# A nanobody against the helical face of Alba

The nanobody covers a largely hydrophobic helix on Alba, an archaeal DNA/RNA-binding protein, along with the end of a second helix and a nearby loop. A β-strand runs beside this surface. All structures and binding effects described here are computed, and confirming them would take experiments.

Target sequence: MSEASEAVVLIGRKPTMNYVLATTMPLSEGKTVVLKARGRAISKAVDVAQVVTRRFVQDAEIQSVSIGTEEGRVGQDGRPRSVSTIEIRIAPKKSSAKKK

Starting nanobody: QVQLVESGGGLVQAGGSLRLSCAASGSVSLGLFSGWYRQAPGKQRELVAAIIKNAPAIYADSVKGRFTISRGNAKNTVYLQMNSLSVEDTAVYYCAAASKSSAISSVLDEDGFYWGQGTQVTVSS

Modelled complex:
């Protein structure tokens, strides 16, 4: 698949609306967006997905939500750390007229 | 070459209004993406408002209901109407533009933006 059809937004510590902008821009160009978040950023990723699809790109839809765990990361205390993860895929809706 | 020129800043009393303008010259279109950012002393630059093609305008929570971003008729000018100003709005305001970029780092890290010189807005109590 071409890189031009999909964009990835890594959710971090910036304000929510920064990620809304970063998600809305590729969606308005017809691209699919994957929001990725870890740990405490997961709630913000869900907020971004909801704000974008409800208020900014109303002809976009959440296609899938996947949750998981990242393991093996060793912190400064020398112990492995596991963190929860989420991936939220958002894409433009297909027009019902296109089914003809 | 792209050059972004802000105007309309100045000193205003709390509760007042200002209208900032940003004009682009060169070959880049503001119609795809343009935005206003601001930086107060000792703070990081922050998003204020942005407009992109085919989507509603995006506003920082701190300015919703008070600020309005809009485009001029020629699509090479963007405005920021700032109402109900308070001392917390004091900052240098920067116009930003990006061409067709799908790279997340260019929007989030702002590395791919063209920036104006900035215009000072000072709100006195």
């Amino acid at each position: 698949m071409s890189e031009a059809s999909e964009a990835v937004v890594l959710i971090g510590r910036k304000p929510t609306m920064n990620y809304v902008l970063a998600t809305t821009m590729p969606l308005s160009e017809g691209k699919t967006v994957v929001l990725k978040a870890r740990g405490r950023a997961i709630s913000k990723a869900v907020d971004v997905a909801q704000v974008v699809t409800r208020r900014f790109v109303q002809d976009a839809e959440i296609q899938s939500v996947s949750i998981g765990t990242e393991e093996g990361r060793v912190g400064q205390d020398g112990r492995p750390r596991s963190v929860s993860t989420i991936e939220i895929r958002i894409a433009p809706k297909k027009s019902s007229a296109k089914k003809k | 070459q792209v050059q972004l020129v802000e105007s309309g800043g100045g000193l205003v009393q709390a509760g007042g209004s200002l209208r900032l303008s940003c004009a682009a010259s060169g070959s880049v279109s503001l119609g795809l993406f343009s935005g206003w950012y601001r930086q107060a002393p000792g703070k990081q630059r922050e998003l204020v408002a942005a407009i992109i093609k085919n989507a509603p305008a995006i506003y920082a929570d701190s300015v919703k209901g008070r600020f309005t971003i809009s485009r001029g008729n020629a699509k090479n000018t963007v405005y920021l109407q700032m109402n109900s100003l308070s001392v917390e709005d004091t900052a240098v305001y920067y116009c930003a533009a990006a061409s067709k970029s799908s790279a997340i780092s260019s929007v989030l890290d702002e590395d791919g933006f063209y920036w104006g010189q900035g215009t000072q807005v000072t709100v006195s109590s």

Residues are numbered sequentially along each chain, not by an antibody scheme. At the start, binder F33, I52 and I58 gather around target L21 on the main helix, while binder P56 lies against target F56 on the second.

## Round 1: F33L and I58T

Binder F33 in CDR1 rests on target L21 and M25, and I58 in CDR2 covers target M17, V20, L21, T24 and F56. Together, F33L and I58T appear to impair predicted binding severely. The variant cannot be placed reliably on the target. Both mutations remove hydrophobic bulk, a plausible cause, but their effects cannot be separated.

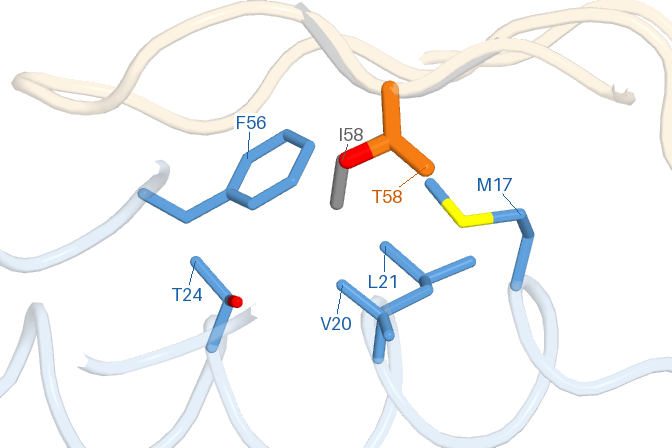
I58T laid onto the earlier pose, with the old side chain gray, the new one orange, and target M17, V20, L21, T24 and F56 blue. These views use one predicted model apiece and draw its polar contacts as dashes; the text goes by what most predictions agree on, which may be fewer bonds.

## Round 2: I58M

Binder I58, spanning the patch from target M17 to F56, now changes alone. Flag on I58M: possible large gain in predicted affinity. Methionine touches the same residues, so the contacts do not explain the gain, though its flexible, unbranched chain may fit them more closely. I58M is carried forward into the running best.

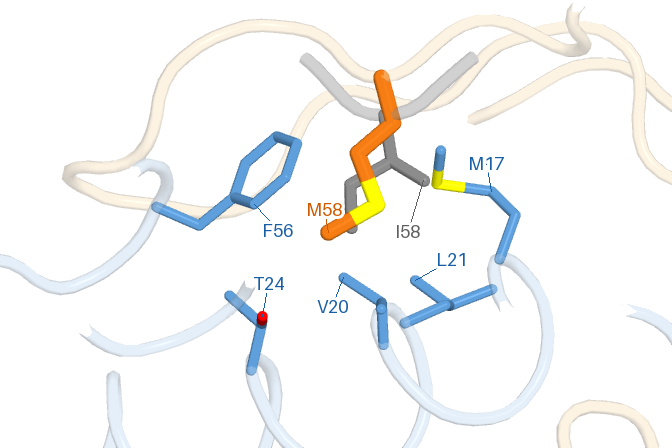
I58M with target M17, V20, L21, T24 and F56.

## Round 3: S101G

Binder S101 in CDR3 sits against target M25 and P26 and hydrogen-bonds to E29 and K31. Variant S101G is modelled as a badly compromised binder. Glycine keeps no steady contact, the pose shifts, and binder F113 leaves target M25. Losing the hydroxyl and loosening the backbone probably unseats the loop.

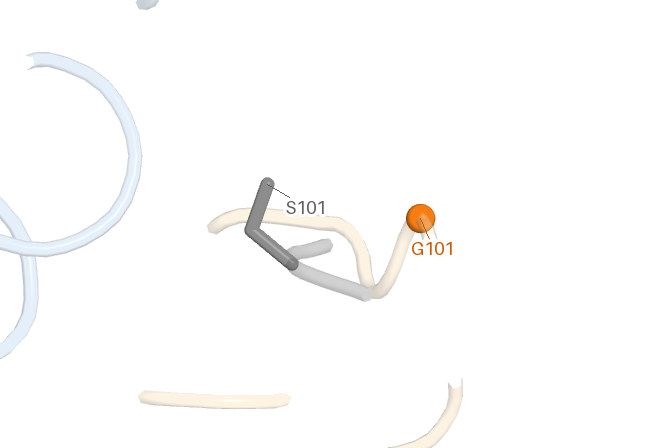
S101G, with the old binder laid onto the new pose and no target residue close enough to draw.

## Round 4: I52S and K100Y

Binder I52 in CDR2 contacts target L21, T24 and M25, whereas K100 in CDR3 only grazes M25 and E29. I52S with K100Y on the target: probable large impairment of computed binding. No dependable pose emerges. A small polar serine would poorly cover that hydrophobic patch, although the tyrosine may also contribute.

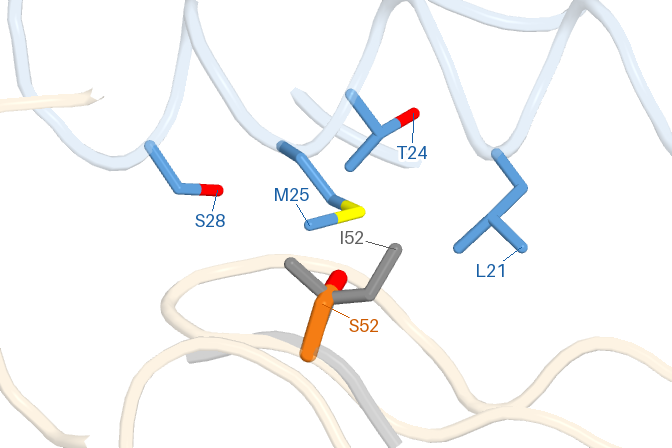
I52S laid onto the earlier pose, with target L21, T24, M25 and S28.

## Round 5: S106K and E110N

In CDR3, S106 lies against target L10 and E110 brushes target K14. S106K with E110N appears to impair predicted binding. Neither new residue holds a contact, and binder A103 and S105 lose their backbone hydrogen bonds to target V8. Both mutations make the loop more positive, which may be unfavorable near target K14.

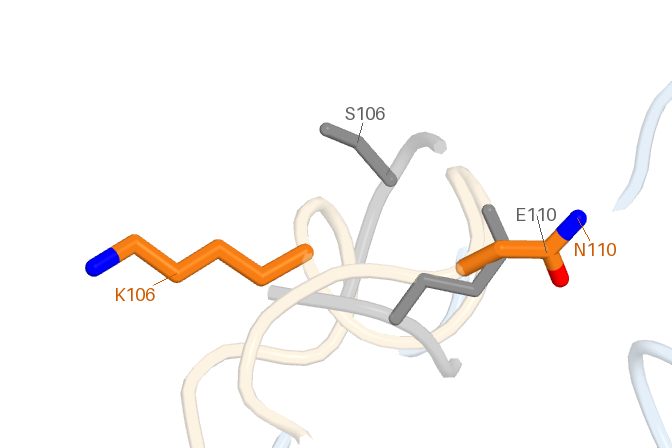
S106K and E110N, with the old binder laid onto the new pose and no target residue within drawing range.

## Round 6: S101L and A103L

Binder S101 hydrogen-bonds to target E29 and K31, and A103 pairs backbone to backbone with target V8. Flag on S101L with A103L: possible loss of predicted affinity. The nanobody adopts a different pose, with L101 on target M17 and L103 making no lasting contact. The original arrangement may lack room for one or both leucines.

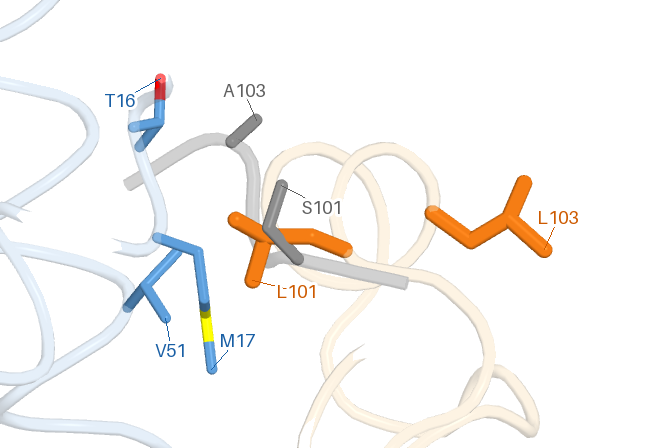
S101L and A103L, with the old binder laid onto the new pose beside target T16, M17 and V51.

## Round 7: L32G and A103F

Binder L32 in CDR1 leans on target M25 and E29, while A103 bonds to the backbone of target V8. The variant with L32G and A103F behaves, in prediction, as a much poorer binder. Neither new residue engages steadily, and the shifted pose draws binder S101 off target M25 and P26. Lost leucine packing, added aromatic bulk or both could be responsible.

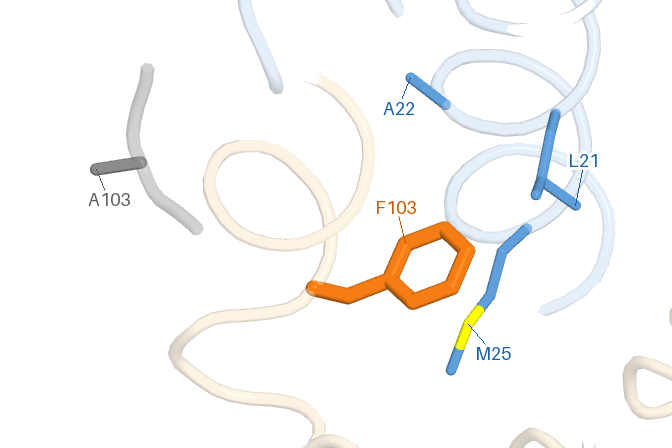
A103F, with the old binder laid onto the new pose beside target L21, A22 and M25.

## Round 8: L32V

Binder L32, against target M25 and E29, is shortened by one carbon. L32V on the target: probable large impairment of modelled binding. Valine only skims target M25, S28 and E29, and binder F113 also loses M25. Hydrophobic character alone seems insufficient here without leucine's reach.

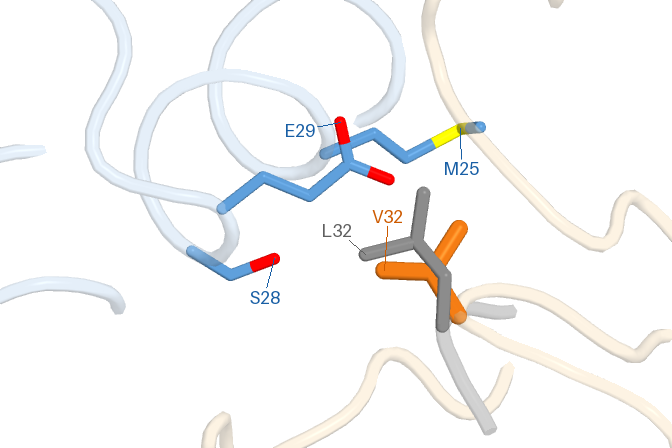
L32V with target M25, S28 and E29.

## Round 9: L32I and F113L

Binder L32 and the CDR3 residue F113 both touch target M25, and L32 also meets E29. L32I with F113L appears to weaken predicted binding. The pose shifts, I32 makes only glancing contact, and L113 has no stable partner. As with valine, branching close to the backbone may suit position 32 poorly, but the lost aromatic ring could matter too.

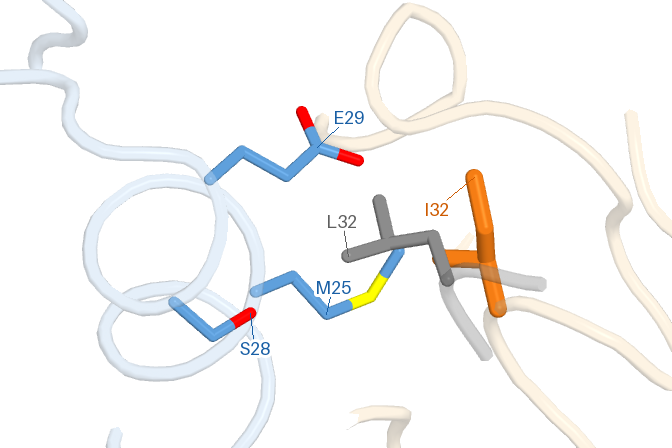
L32I with target M25, S28 and E29.

## Round 10: L30S and A55V

Binder L30 in CDR1 has no steady contact with the target, and A55 in CDR2 touches target F56. Flag on L30S with A55V: possible gain in predicted affinity. V55 reaches target T24 as well as F56, while S30 stays off the interface. Binder L47 also gains target M17, and binder A50 gains L21.

Fuller packing by valine is a plausible explanation, but neither mutation is tested alone. Both join I58M in the running best.

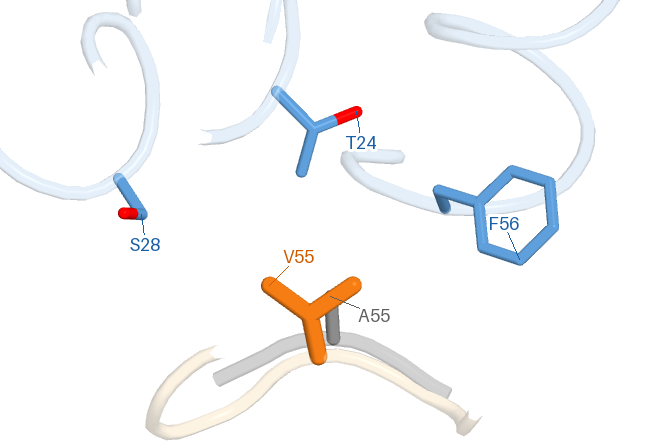
A55V with target T24, S28 and F56.

## Round 11: I104V and S105A

In CDR3, I104 rests on target L10, and S105 forms backbone hydrogen bonds with target V8 and L10. The variant with I104V and S105A is modelled as roughly equivalent to the running best, and is not kept. V104 loses its contact, A105 just reaches target V8 and V9, and the neighboring binder residues A103, S106 and V107 lose contacts too. This pairing with the strand may contribute little net stability.

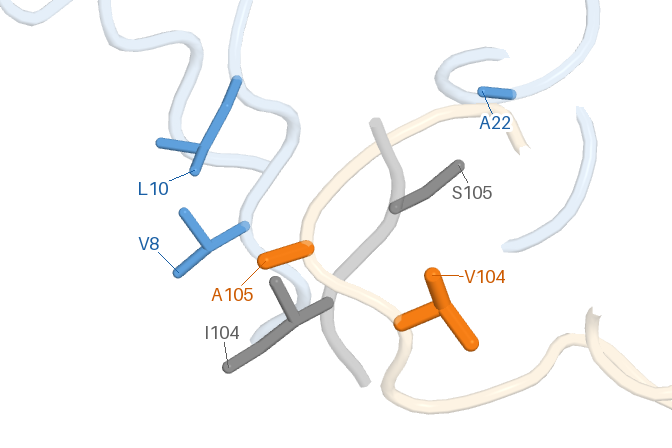
I104V and S105A with target V8, L10 and A22.

## Round 12: K100R

Binder K100 sits at the fringe of target M25 and E29. K100R on the target: probably a wash for predicted affinity. Arginine preserves both the light contacts and the positive charge, which likely explains the tolerance. The running best keeps lysine.

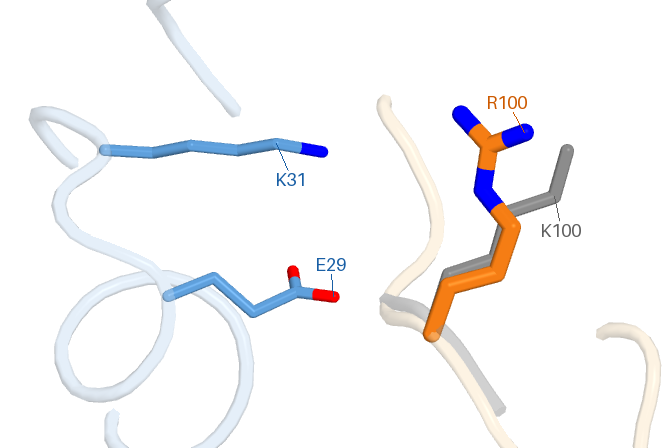
K100R with target E29 and K31.

## Round 13: I104T

Binder I104, on target L10, becomes a smaller, polar threonine. I104T appears to have no real effect on predicted binding and is not carried forward. The L10 contact disappears, as do the backbone bonds from binder A103 to target V8 and from binder S105 to target L10. These strand contacts again look dispensable.

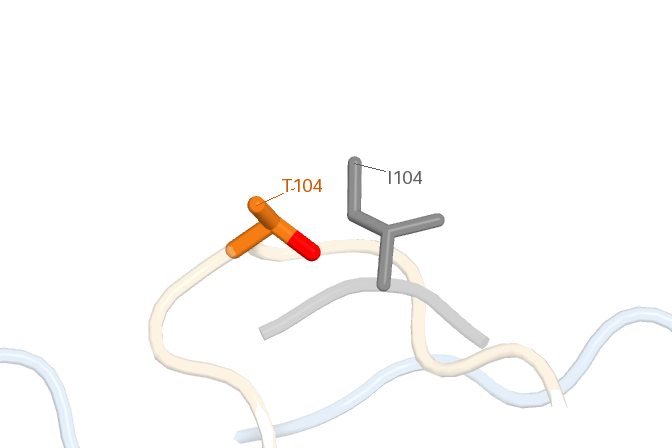
I104T, with the old binder laid onto the new pose and no target residue near enough to show.

## Round 14: S105A

Binder S105, whose backbone pairs with target V8 and L10, now changes alone. Flag on S105A: possibly no change in computed affinity. Alanine lies against target A7 instead, binder I104 leaves L10, and binder D109 gains a salt bridge to target K14. The loop may be trading one set of interactions for a comparable one. The running best keeps serine.

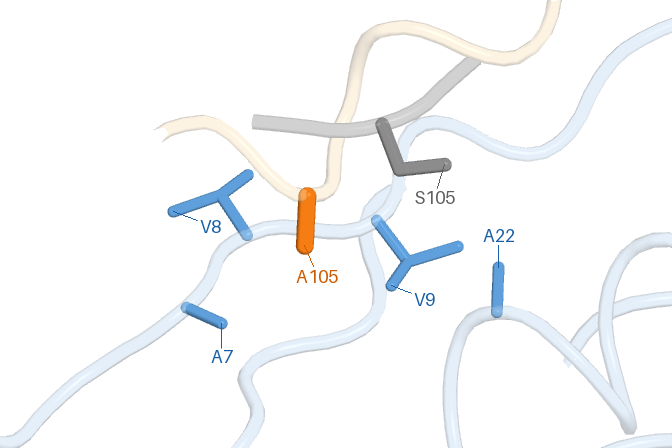
S105A with target A7, V8, V9 and A22.

## Round 15: K100L

Binder K100, in light contact with target M25 and E29, gives up its charge. Variant K100L is predicted to behave as a compromised binder. Leucine settles against target E29, while binder S101 loses a hydrogen bond to E29 and its packing on M25 and P26. Since arginine is tolerated, a long, positive side chain probably suits this acidic neighbor better than a hydrophobic one.

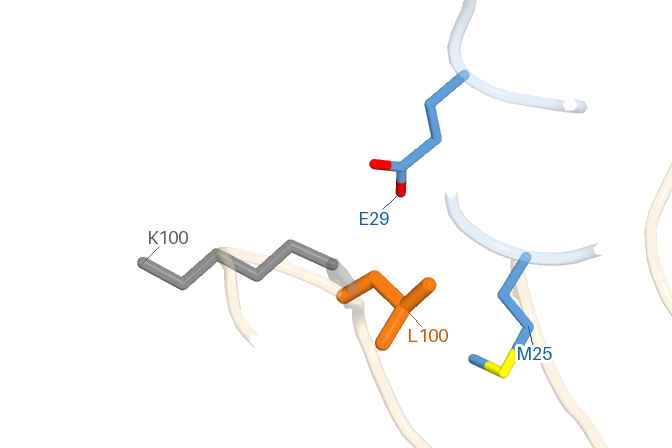
K100L with target M25 and E29.

## Round 16: S106D

Binder S106 lies against target L10. S106D on the target: probable impairment of modelled binding. Aspartate keeps the same contact, so the contacts offer no explanation. A charge beside this leucine may be costly to desolvate, which would also fit the variant containing S106K.

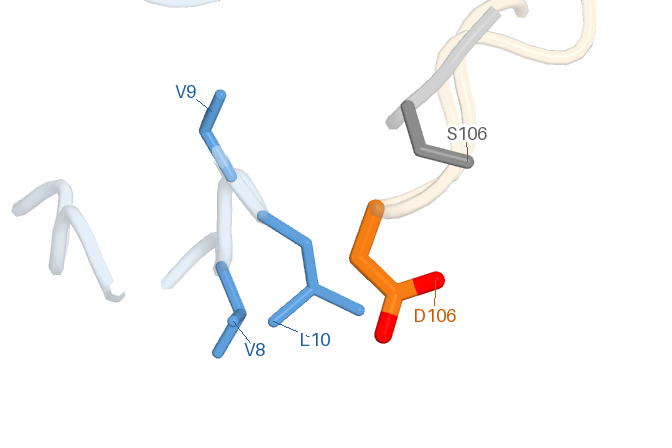
S106D, with the old binder laid onto the new pose beside target V8, V9 and L10.

## Round 17: M58L and S101W

Binder M58 covers target M17, V20, L21, T24 and F56, and S101 hydrogen-bonds to target E29 and K31. M58L with S101W appears to reduce predicted binding sharply. L58 no longer reaches T24. W101 contacts target A7, M25 and P26 but makes none of serine's hydrogen bonds. Either change could account for the loss.

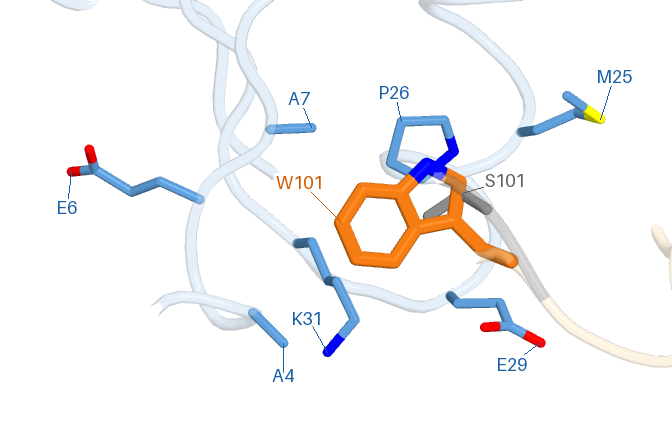
S101W with target A7, M25, P26, E29 and K31 among the surrounding residues.

## The resulting design: L30S, A55V and I58M

The best design is the one from round 10, which is predicted to bind far better than the starting nanobody.

Final sequence: QVQLVESGGGLVQAGGSLRLSCAASGSVSSGLFSGWYRQAPGKQRELVAAIIKNVPAMYADSVKGRFTISRGNAKNTVYLQMNSLSVEDTAVYYCAAASKSSAISSVLDEDGFYWGQGTQVTVSS

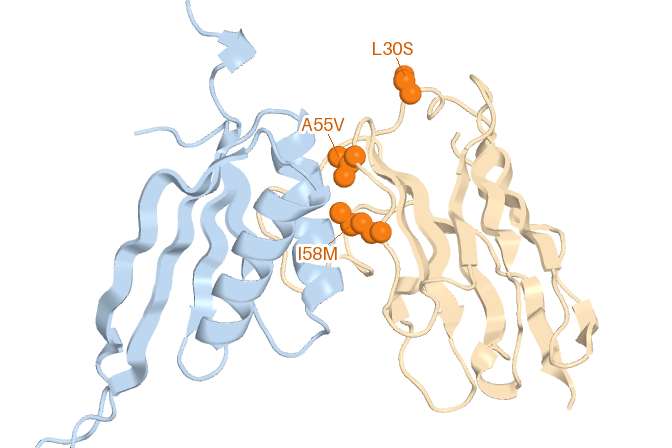
The whole final complex, with the target pale blue, the binder pale orange, and the side chains from L30S, A55V and I58M as orange spheres.

## What Alba wants from a binder

The predictions favor close hydrophobic coverage of target M17, V20, L21, T24, M25 and F56. Binder L32, F33, I52, V55 and M58 supply much of it, supported by L47, A50, P56, L108 and F113. Single mutations give the clearest preferences: methionine over isoleucine at binder position 58, and leucine over valine at 32. Valine at 55 is favored in combination with serine at 30, and the case for keeping F33, I52 and F113 also rests on paired mutations.

At the polar edge formed by target E29 and K31, the predictions favor a small hydrogen-bonding serine at binder position 101, with lysine or arginine at 100. Along the target strand, binder positions 104 and 105 accept the smaller residues tried, even when backbone hydrogen bonds are lost.

The predictions argue against shrinking the hydrophobic side chains over the helix, replacing binder S101 with glycine, and placing leucine at 100 or aspartate at 106. Bulky residues at 101 or 103 and lysine at 106 also look unfavorable, with less certainty because each appears only alongside another mutation.